Mutating a nanobody against acylphosphatase

The target was acylphosphatase from the Parcubacteria group: MKNIVRIRIRITGRVQGVGFRYFVRDAARKYYIKGLVKNNSDGSLEIDAESTRTNILSFIEEIKRGPAFSKVDQCETAVQEKTKGYSAFRVE

The starting nanobody, numbered sequentially along its chain, was: QVQLQESGGGLVQAGGSLRLSCAASERLSSFEAVGWFRQAPGREREFLAQIRISNGKPYYAESVKDRTTISRDNAKNTVYLEMNNLNADDTGIYFCAAKGPDPRNSRVSIEYWGQGTQVTVSS

The two are predicted to dock like this:
Amino acid sequence: MKNIVRIRIRITGRVQGVGFRYFVRDAARKYYIKGLVKNNSDGSLEIDAESTRTNILSFIEEIKRGPAFSKVDQCETAVQEKTKGYSAFRVE
Amino acid sequence: QVQLQESGGGLVQAGGSLRLSCAASERLSSFEAVGWFRQAPGREREFLAQIRISNGKPYYAESVKDRTTISRDNAKNTVYLEMNNLNADDTGIYFCAAKGPDPRNSRVSIEYWGQGTQVTVSS
């Protein structure tokens, strides 16, 4: 059985208003990620992601590139001790 | 030098449609993506839509996706934005932008911006 991990990702930069949440949803489908993405009020992007470690690493690499008109300044990650058991990936 | 020229702006009645064109001075295939943005007075520039040139895949801002279409015509080196059911909140300057290689270093991508075209929605 493959182990599912949960990681929270916070992305800063020019990351709102550039289609980033939809870019993330498409990447999540590609790499079999469950969870959610939302805009934070401080201008950052928040992602809560569950999948195998291998899938999450590939997902993070794509997210760091972002959609064409974004600029990613920082991508902070935090592995969580417990999963939430997401069944889909949602854009909030 | 890459140049982008927007056209099709002007005064539009509420409930009407806009159809904007962005003509590029180079073939579209030289760009990774072309997009549309707008800026209302006193507000930050806002993403509306982009199209990836290699495969035609569009992305839309959620606030406009139900009434907006981005498309391209490679033969005319032109990208289009159509938006229906306009309201006063759609008033602003609409900008075309392209992401493509820096002519001084083709391994680096930079943004090219048009001058913008004014769209004004009246009741």
């Amino acid at each position: 059985m493959k182990n599912i991990v949960r990681i929270r990702i916070r992305i800063t930069g020019r990351v709102q208003g550039v289609g980033f949440r939809y870019f993330v949803r498409d990447a999540a489908r590609k790499y079999y990620i469950k969870g959610l993405v939302k805009n934070n009020s401080d201008g950052s992007l928040e992602i809560d992601a569950e999948s195998t470690r291998t899938n999450i690493l590939s997902f993070i690499e794509e997210i760091k590139r972002g959609p064409a008109f974004s600029k990613v300044d920082q991508c902070e990650t935090a592995v969580q001790e417990k999963t939430k058991g997401y069944s889909a990936f949602r854009v909030e | 030098q890459v140049q982008l020229q927007e056209s099709g702006g002007g005064l539009v009645q509420a409930g009407g449609s806009l159809r904007l064109s962005c003509a590029a001075s180079e073939r579209l295939s030289s760009f990774e993506a072309v997009g549309w943005f707008r800026q209302a007075p006193g507000r930050e520039r806002e993403f509306l839509a982009q199209i990836r040139i290699s495969n035609g895949k569009p992305y839309y801002a959620e606030s406009v996706k139900d009434r907006t279409t981005i498309s391209r015509d490679n033969a005319k080196n032109t990208v289009y934005l159509e938006m229906n059911n306009l309201n006063a909140d759609d008033t602003g300057i609409y900008f075309c932008a392209a992401k493509g290689p820096d002519p001084r270093n083709s391994r680096v991508s930079i943004e090219y911006w048009g001058q913008g075209t004014q769209v004004t929605v009246s009741s």

All structures and binding outcomes described here were computed, not measured.

The first mutant carried A98G, in the binder's CDR3, and its predicted interface was about as good as that of the starting design, the initial baseline. Ala98 only grazed the target's Phe69, and glycine did the same. Elsewhere, a backbone hydrogen bond between binder Phe47 and target Gly17 disappeared. Neither that bond nor the alanine methyl group seemed to matter much, and the baseline stayed as it was.

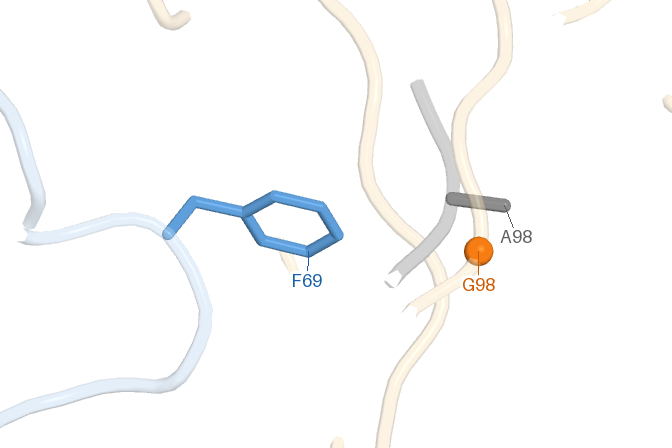
A98G beside target Phe69, with the old side chain in gray, the new one in orange and target residues in blue. Each close-up shows one of several predicted models, with close polar atoms joined by dashes; the description keeps to bonds found in a majority of the models.

Q50E, in CDR2, was predicted to stabilize binding. Gln50 had only brushed the target loop residues Val18, Pro67, Ala68 and Phe69. Glu50 settled against Pro67, Ala68 and Phe69 and formed hydrogen bonds with the backbone of the latter two. The two side chains are nearly the same shape, but a charged carboxylate is a stronger acceptor for backbone NH groups, which probably explained the gain. Binder Glu32 also came to rest against Ala68, while binder Phe47 lost its contacts with target Gly17 and Gly19. Q50E became the baseline.

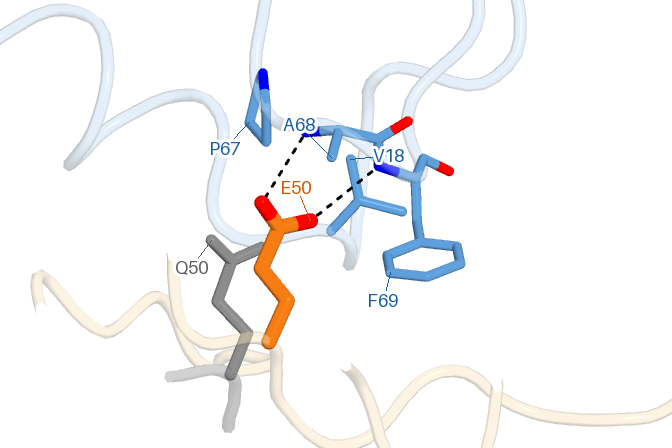
Q50E with target Val18, Pro67, Ala68 and Phe69.

The E50D mutant was expected to bind far less tightly than this baseline. Asp50 touched only target Phe69 and made none of glutamate's backbone hydrogen bonds. Binder Glu32 left target Ala68, and binder Tyr59 lost a hydrogen bond to target Asp26. Aspartate has the same charge but is one methylene shorter, so charge was apparently of little use without the reach to deliver it. Glu50 was kept.

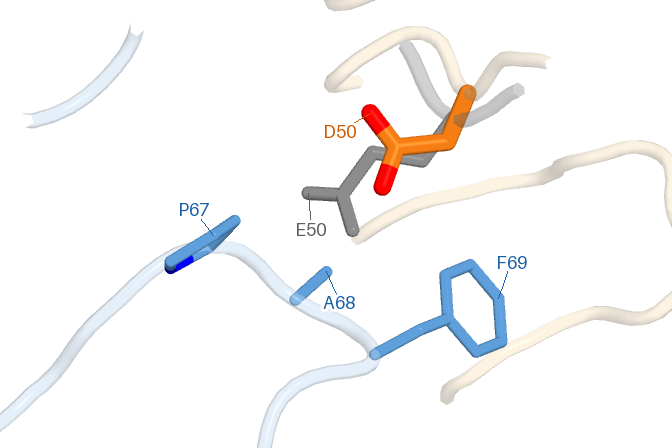
E50D with target Pro67, Ala68 and Phe69.

E50H was unfavorable in the prediction. His50 likewise retained only the contact with target Phe69, and the same Glu32 and Tyr59 interactions were lost, although binder Phe47 regained target Gly19. Histidine can form hydrogen bonds, but its rigid, usually neutral ring seemed a poor substitute for a carboxylate on a flexible arm. The baseline was unchanged.

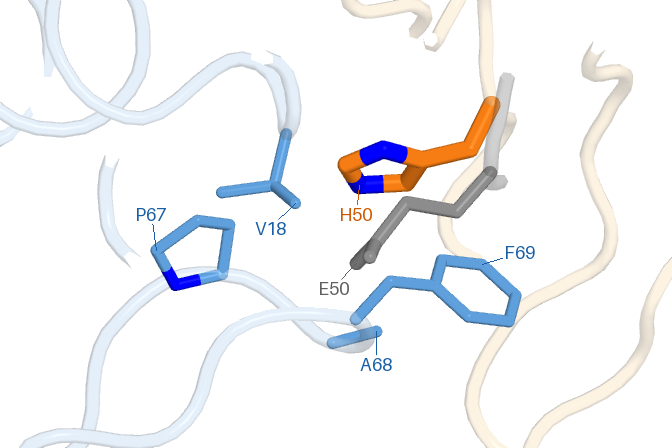
E50H with target Val18, Pro67, Ala68 and Phe69.

With E50Y, the modelled interface was worse than the baseline's. Tyr50 still lay against target Pro67, Ala68 and Phe69, but without the backbone hydrogen bonds. Binder Phe47 picked up target Gly19, while binder Glu32 lost Ala68 and binder Lys57 lost its salt bridge to target Asp26. Covering the loop was apparently no replacement for pairing with its backbone, and tyrosine was not adopted.

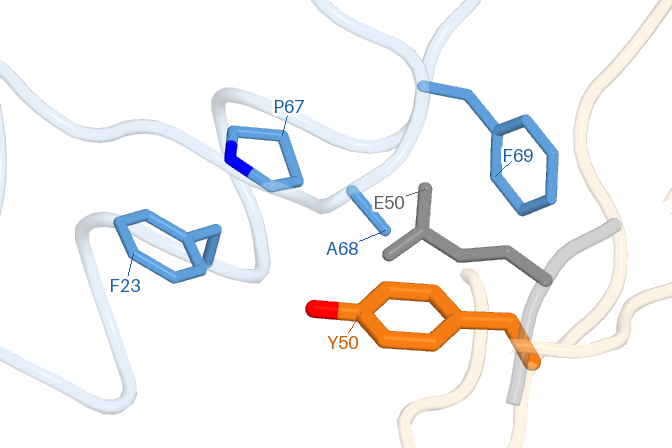
E50Y with target Phe23, Pro67, Ala68 and Phe69.

R52I, also in CDR2, was predicted to be strongly destabilizing for binding. Arg52 had made only glancing contact with target Phe23 and Gly66. Ile52 made no lasting contact at all, and binder Glu32 came away from target Ala68. These small changes did not explain so large a drop. The long, charged arginine may have supported neighboring binder residues in a way that a branched hydrocarbon could not. It stayed in the baseline.

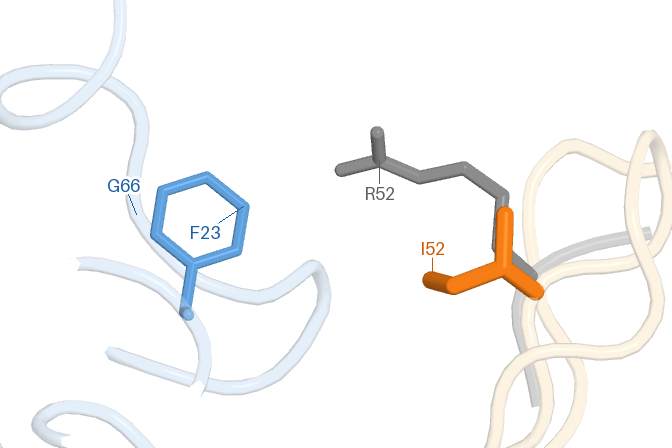
R52I with target Phe23 and Gly66.

The E111D mutant, altered in CDR3, was predicted to bind more tightly than the baseline. Both Glu111 and Asp111 rested against target Phe69, so the visible differences lay elsewhere. Binder Tyr60 gained a backbone-to-backbone hydrogen bond with target Gly19, while binder Glu32 lost its contact with target Ala68 and binder Lys99 lost its hydrogen bond to that residue's backbone. The shorter acid may have let the nanobody seat itself a little differently, though this exchange of contacts gave no clear reason for the gain. The baseline became Q50E+E111D.

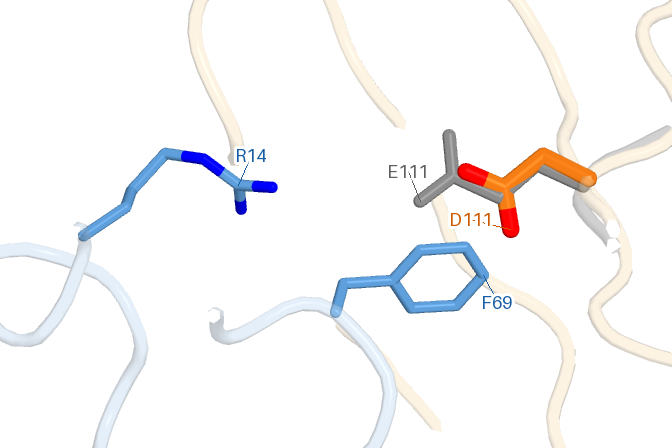
E111D with target Arg14 and Phe69.

Y59I, in CDR2, had an unfavorable computed effect. Tyr59 had lain against Tyr22 and Phe23 on a target helix and formed a hydrogen bond with Asp26. Ile59 only skimmed these residues, and the nanobody shifted on the target. Binder Ala61 and Glu62 met Tyr22, and binder Phe47 traded target Phe69 for Gly19, but Glu50 lost its contact with target Pro67 and its hydrogen bond to Ala68. Hydrophobicity alone seemed insufficient where tyrosine had offered both a ring for aromatic neighbors and a hydroxyl for an acid. Tyr59 was retained.

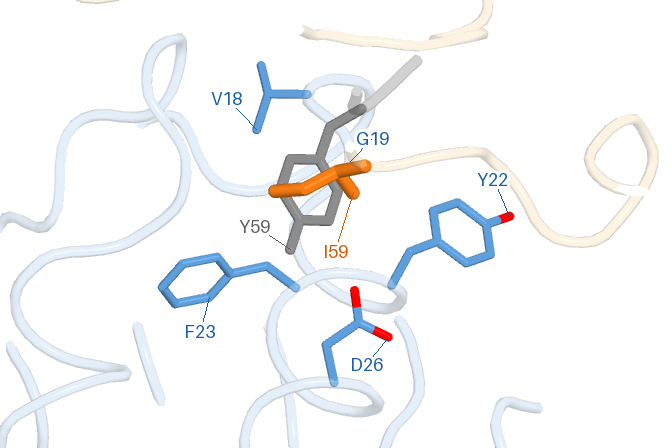
Y59I with target Val18, Gly19, Tyr22, Phe23 and Asp26.

The interface predicted for Y59T was far worse than that of the baseline. Thr59 kept contact with target Tyr22 but reached neither Phe23 nor Asp26. Binder Phe47 moved from target Phe69 to Gly19 and Tyr22, and the backbone of binder Tyr60 formed a hydrogen bond with target Arg25, while Glu50 drew away from target Pro67 and Ala68. Threonine has a hydroxyl, but probably too close to the main chain to do tyrosine's job. Both replacements at this position thus also disturbed Glu50, and the baseline stood.

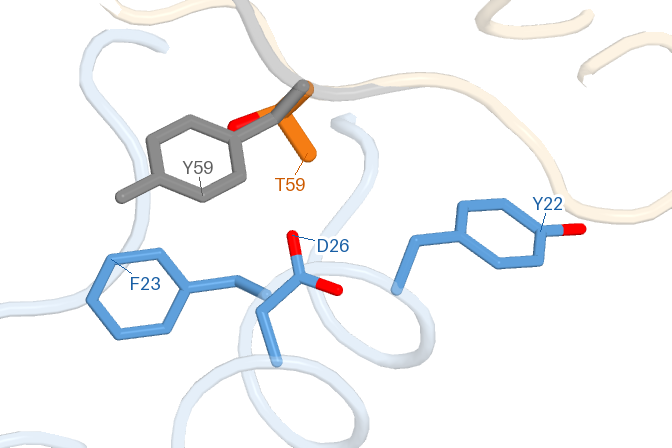
Y59T with target Tyr22, Phe23 and Asp26, the old binder laid onto the new pose.

A33L, in CDR1, was computed to destabilize binding severely. Ala33 had sat at the edge of contact with target Ala68 and Phe69. With leucine, the prediction found no reliable placement for the nanobody, so no new contacts could be read from it. The light contact of alanine may have concealed a space too tight for a larger side chain. The mutation was discarded.

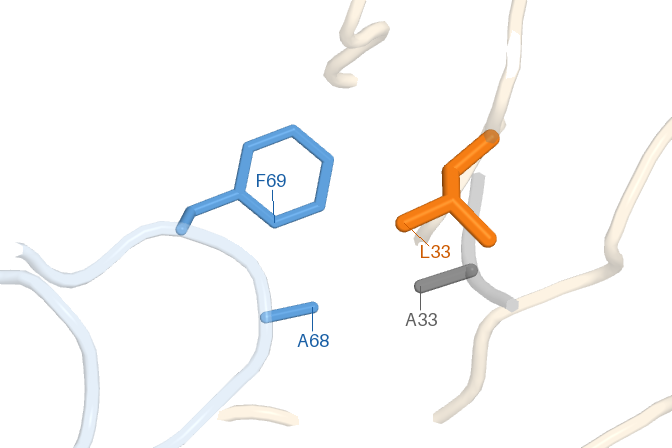
A33L with target Ala68 and Phe69.

The K99N mutant, changed in CDR3, was expected to bind much more weakly than the baseline. Lys99 had lain along target Ala68 and Phe69. Asn99 kept both contacts and added a hydrogen bond to the Ala68 backbone. Binder Asp111 also gained a salt bridge to target Arg14, and binder Phe47 and Glu62 met target Gly19 and Tyr22, respectively. However, Phe47 left Phe69, and Glu50 lost its close fit against Pro67 and Ala68. The new polar bonds apparently could not pay for that rearrangement. Lysine's length or charge may have helped organize this part of the site, and it was kept.

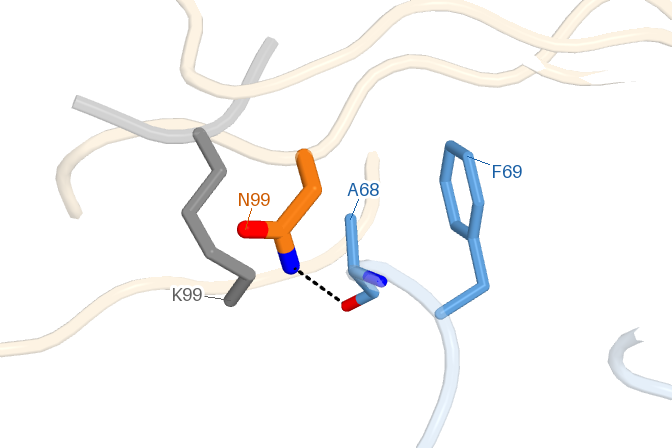
K99N with target Ala68 and Phe69.

A33V was strongly unfavorable in the prediction. As with leucine, alanine's faint contact with target Ala68 and Phe69 gave way to a complex that could not be modelled with confidence. Valine adds only two methyl groups, so the result strengthened the inference that there was very little spare room here, although an uncertain model could not show an actual clash. Ala33 remained.

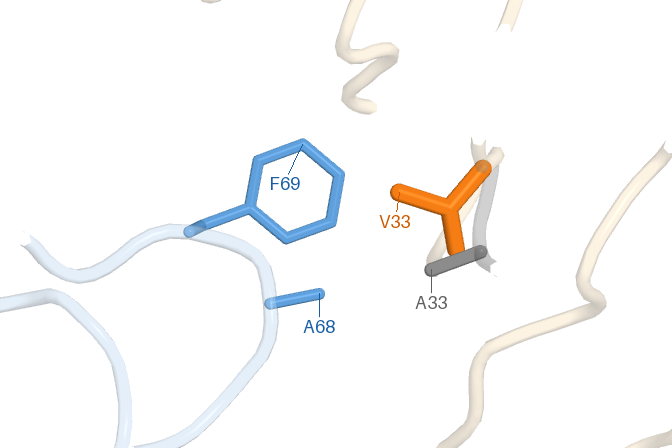
A33V with target Ala68 and Phe69.

For K99Y, the computed interface was far poorer than the baseline's. Lysine had fitted against target Ala68 and Phe69, whereas tyrosine yielded no trustworthy binding arrangement. An aromatic ring might seem a natural partner for Phe69, but it is broader and stiffer than lysine. Together with the asparagine mutant, this suggested a need for a long, flexible, positively charged side chain, without showing which property mattered most. The baseline did not change.

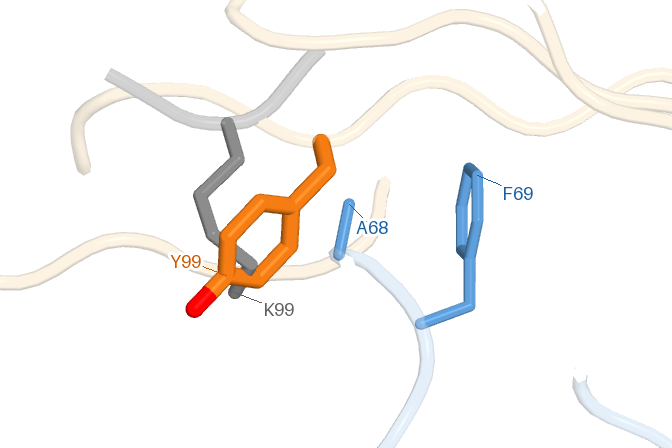
K99Y with target Ala68 and Phe69.

E50Q restored the original glutamine, now alongside Asp111, and was predicted to be highly destabilizing for binding. Gln50 touched only target Phe69, giving up Pro67, Ala68 and the backbone hydrogen bonds. Binder Phe47 exchanged target Phe69 for Gly17, and binder Tyr60 lost its bond to target Gly19. Binder Glu62 met target Tyr22, and binder Lys57 moved away from the like charge of target Arg25, but these changes did not compensate. Since glutamine matches glutamate in length, the carboxylate itself appeared to be important. Glu50 stayed.

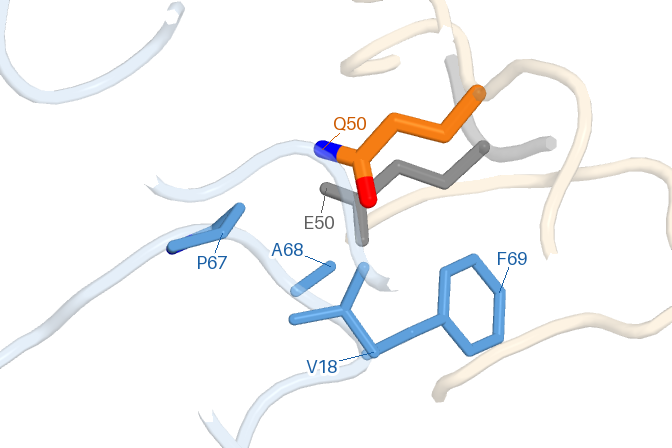
E50Q with target Val18, Pro67, Ala68 and Phe69.

The N55D mutant, in CDR2, was predicted to bind more strongly than the baseline. Neither Asn55 nor Asp55 made a persistent contact with the target, so the effect was presumably indirect. Binder Lys57 no longer sat close to the positively charged target Arg25, and binder Glu32 returned to target Ala68. The new negative charge may have redirected the nearby lysine or offset its charge, easing the repulsion. The baseline became Q50E+N55D+E111D.

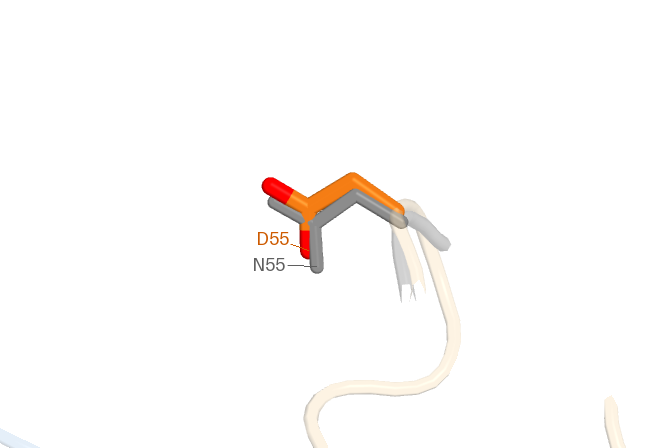
N55D, with no target residue close enough to be drawn.

E50Y, tried on this newer baseline, was strongly unfavorable by prediction. Tyr50 again covered target Pro67, Ala68 and Phe69, and this time it kept the hydrogen bond to the Ala68 backbone, though not the one to Phe69. Binder Glu62 gained contact with target Tyr22, but binder Tyr59 lost it, and binder Glu32 and Phe47 came away from Ala68 and Phe69, respectively. The bulky ring apparently reproduced only part of glutamate's bonding while unsettling its neighbors. Glu50 was retained.

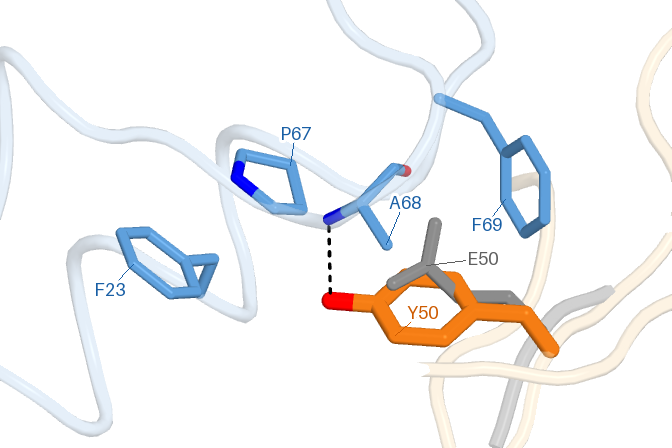
E50Y with target Phe23, Pro67, Ala68 and Phe69.

The best design overall was Q50E+N55D+E111D, which had a confidently modelled interface and was predicted to bind far better than the starting nanobody. Its sequence was: QVQLQESGGGLVQAGGSLRLSCAASERLSSFEAVGWFRQAPGREREFLAEIRISDGKPYYAESVKDRTTISRDNAKNTVYLEMNNLNADDTGIYFCAAKGPDPRNSRVSIDYWGQGTQVTVSS

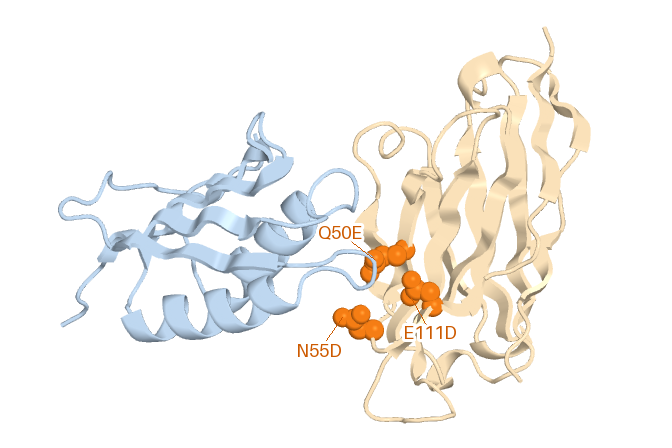
The whole final complex, with the target in pale blue, the binder in pale orange and the side chains that differ from the start as orange spheres.

The predictions favored a binder that held both the target's Pro67–Phe69 loop and its helix from Arg21 to Asp26. At the loop, they favored glutamate at binder position 50, apparently for having both the reach and the charge to bond with the backbone of Ala68 and Phe69. The Phe69 side chain was surrounded by binder Phe37, Phe47, Ala97, Lys99 and Asp111, while binder Glu32 touched Ala68. Lysine was preferred at 99, and aspartate over glutamate at 111.

At the helix, the predictions favored tyrosine at binder position 59, with its ring against target Tyr22 and Phe23 and its hydroxyl available to Asp26. Binder Lys57 formed a salt bridge with Asp26, Glu62 paired with Arg21 and Tyr22, and Lys65 rested against Tyr22, though these binder positions were never varied. Residues with little or no direct contact mattered too, with a small alanine favored at binder position 33, arginine at 52 and aspartate at 55.

The changes to avoid, according to these predictions, were a shorter, neutral or aromatic side chain at binder position 50, added bulk at 33, isoleucine at 52, a small nonaromatic residue at 59, and asparagine or tyrosine at 99. New contacts elsewhere were not favored when they came at the cost of Glu50's hold on the target loop.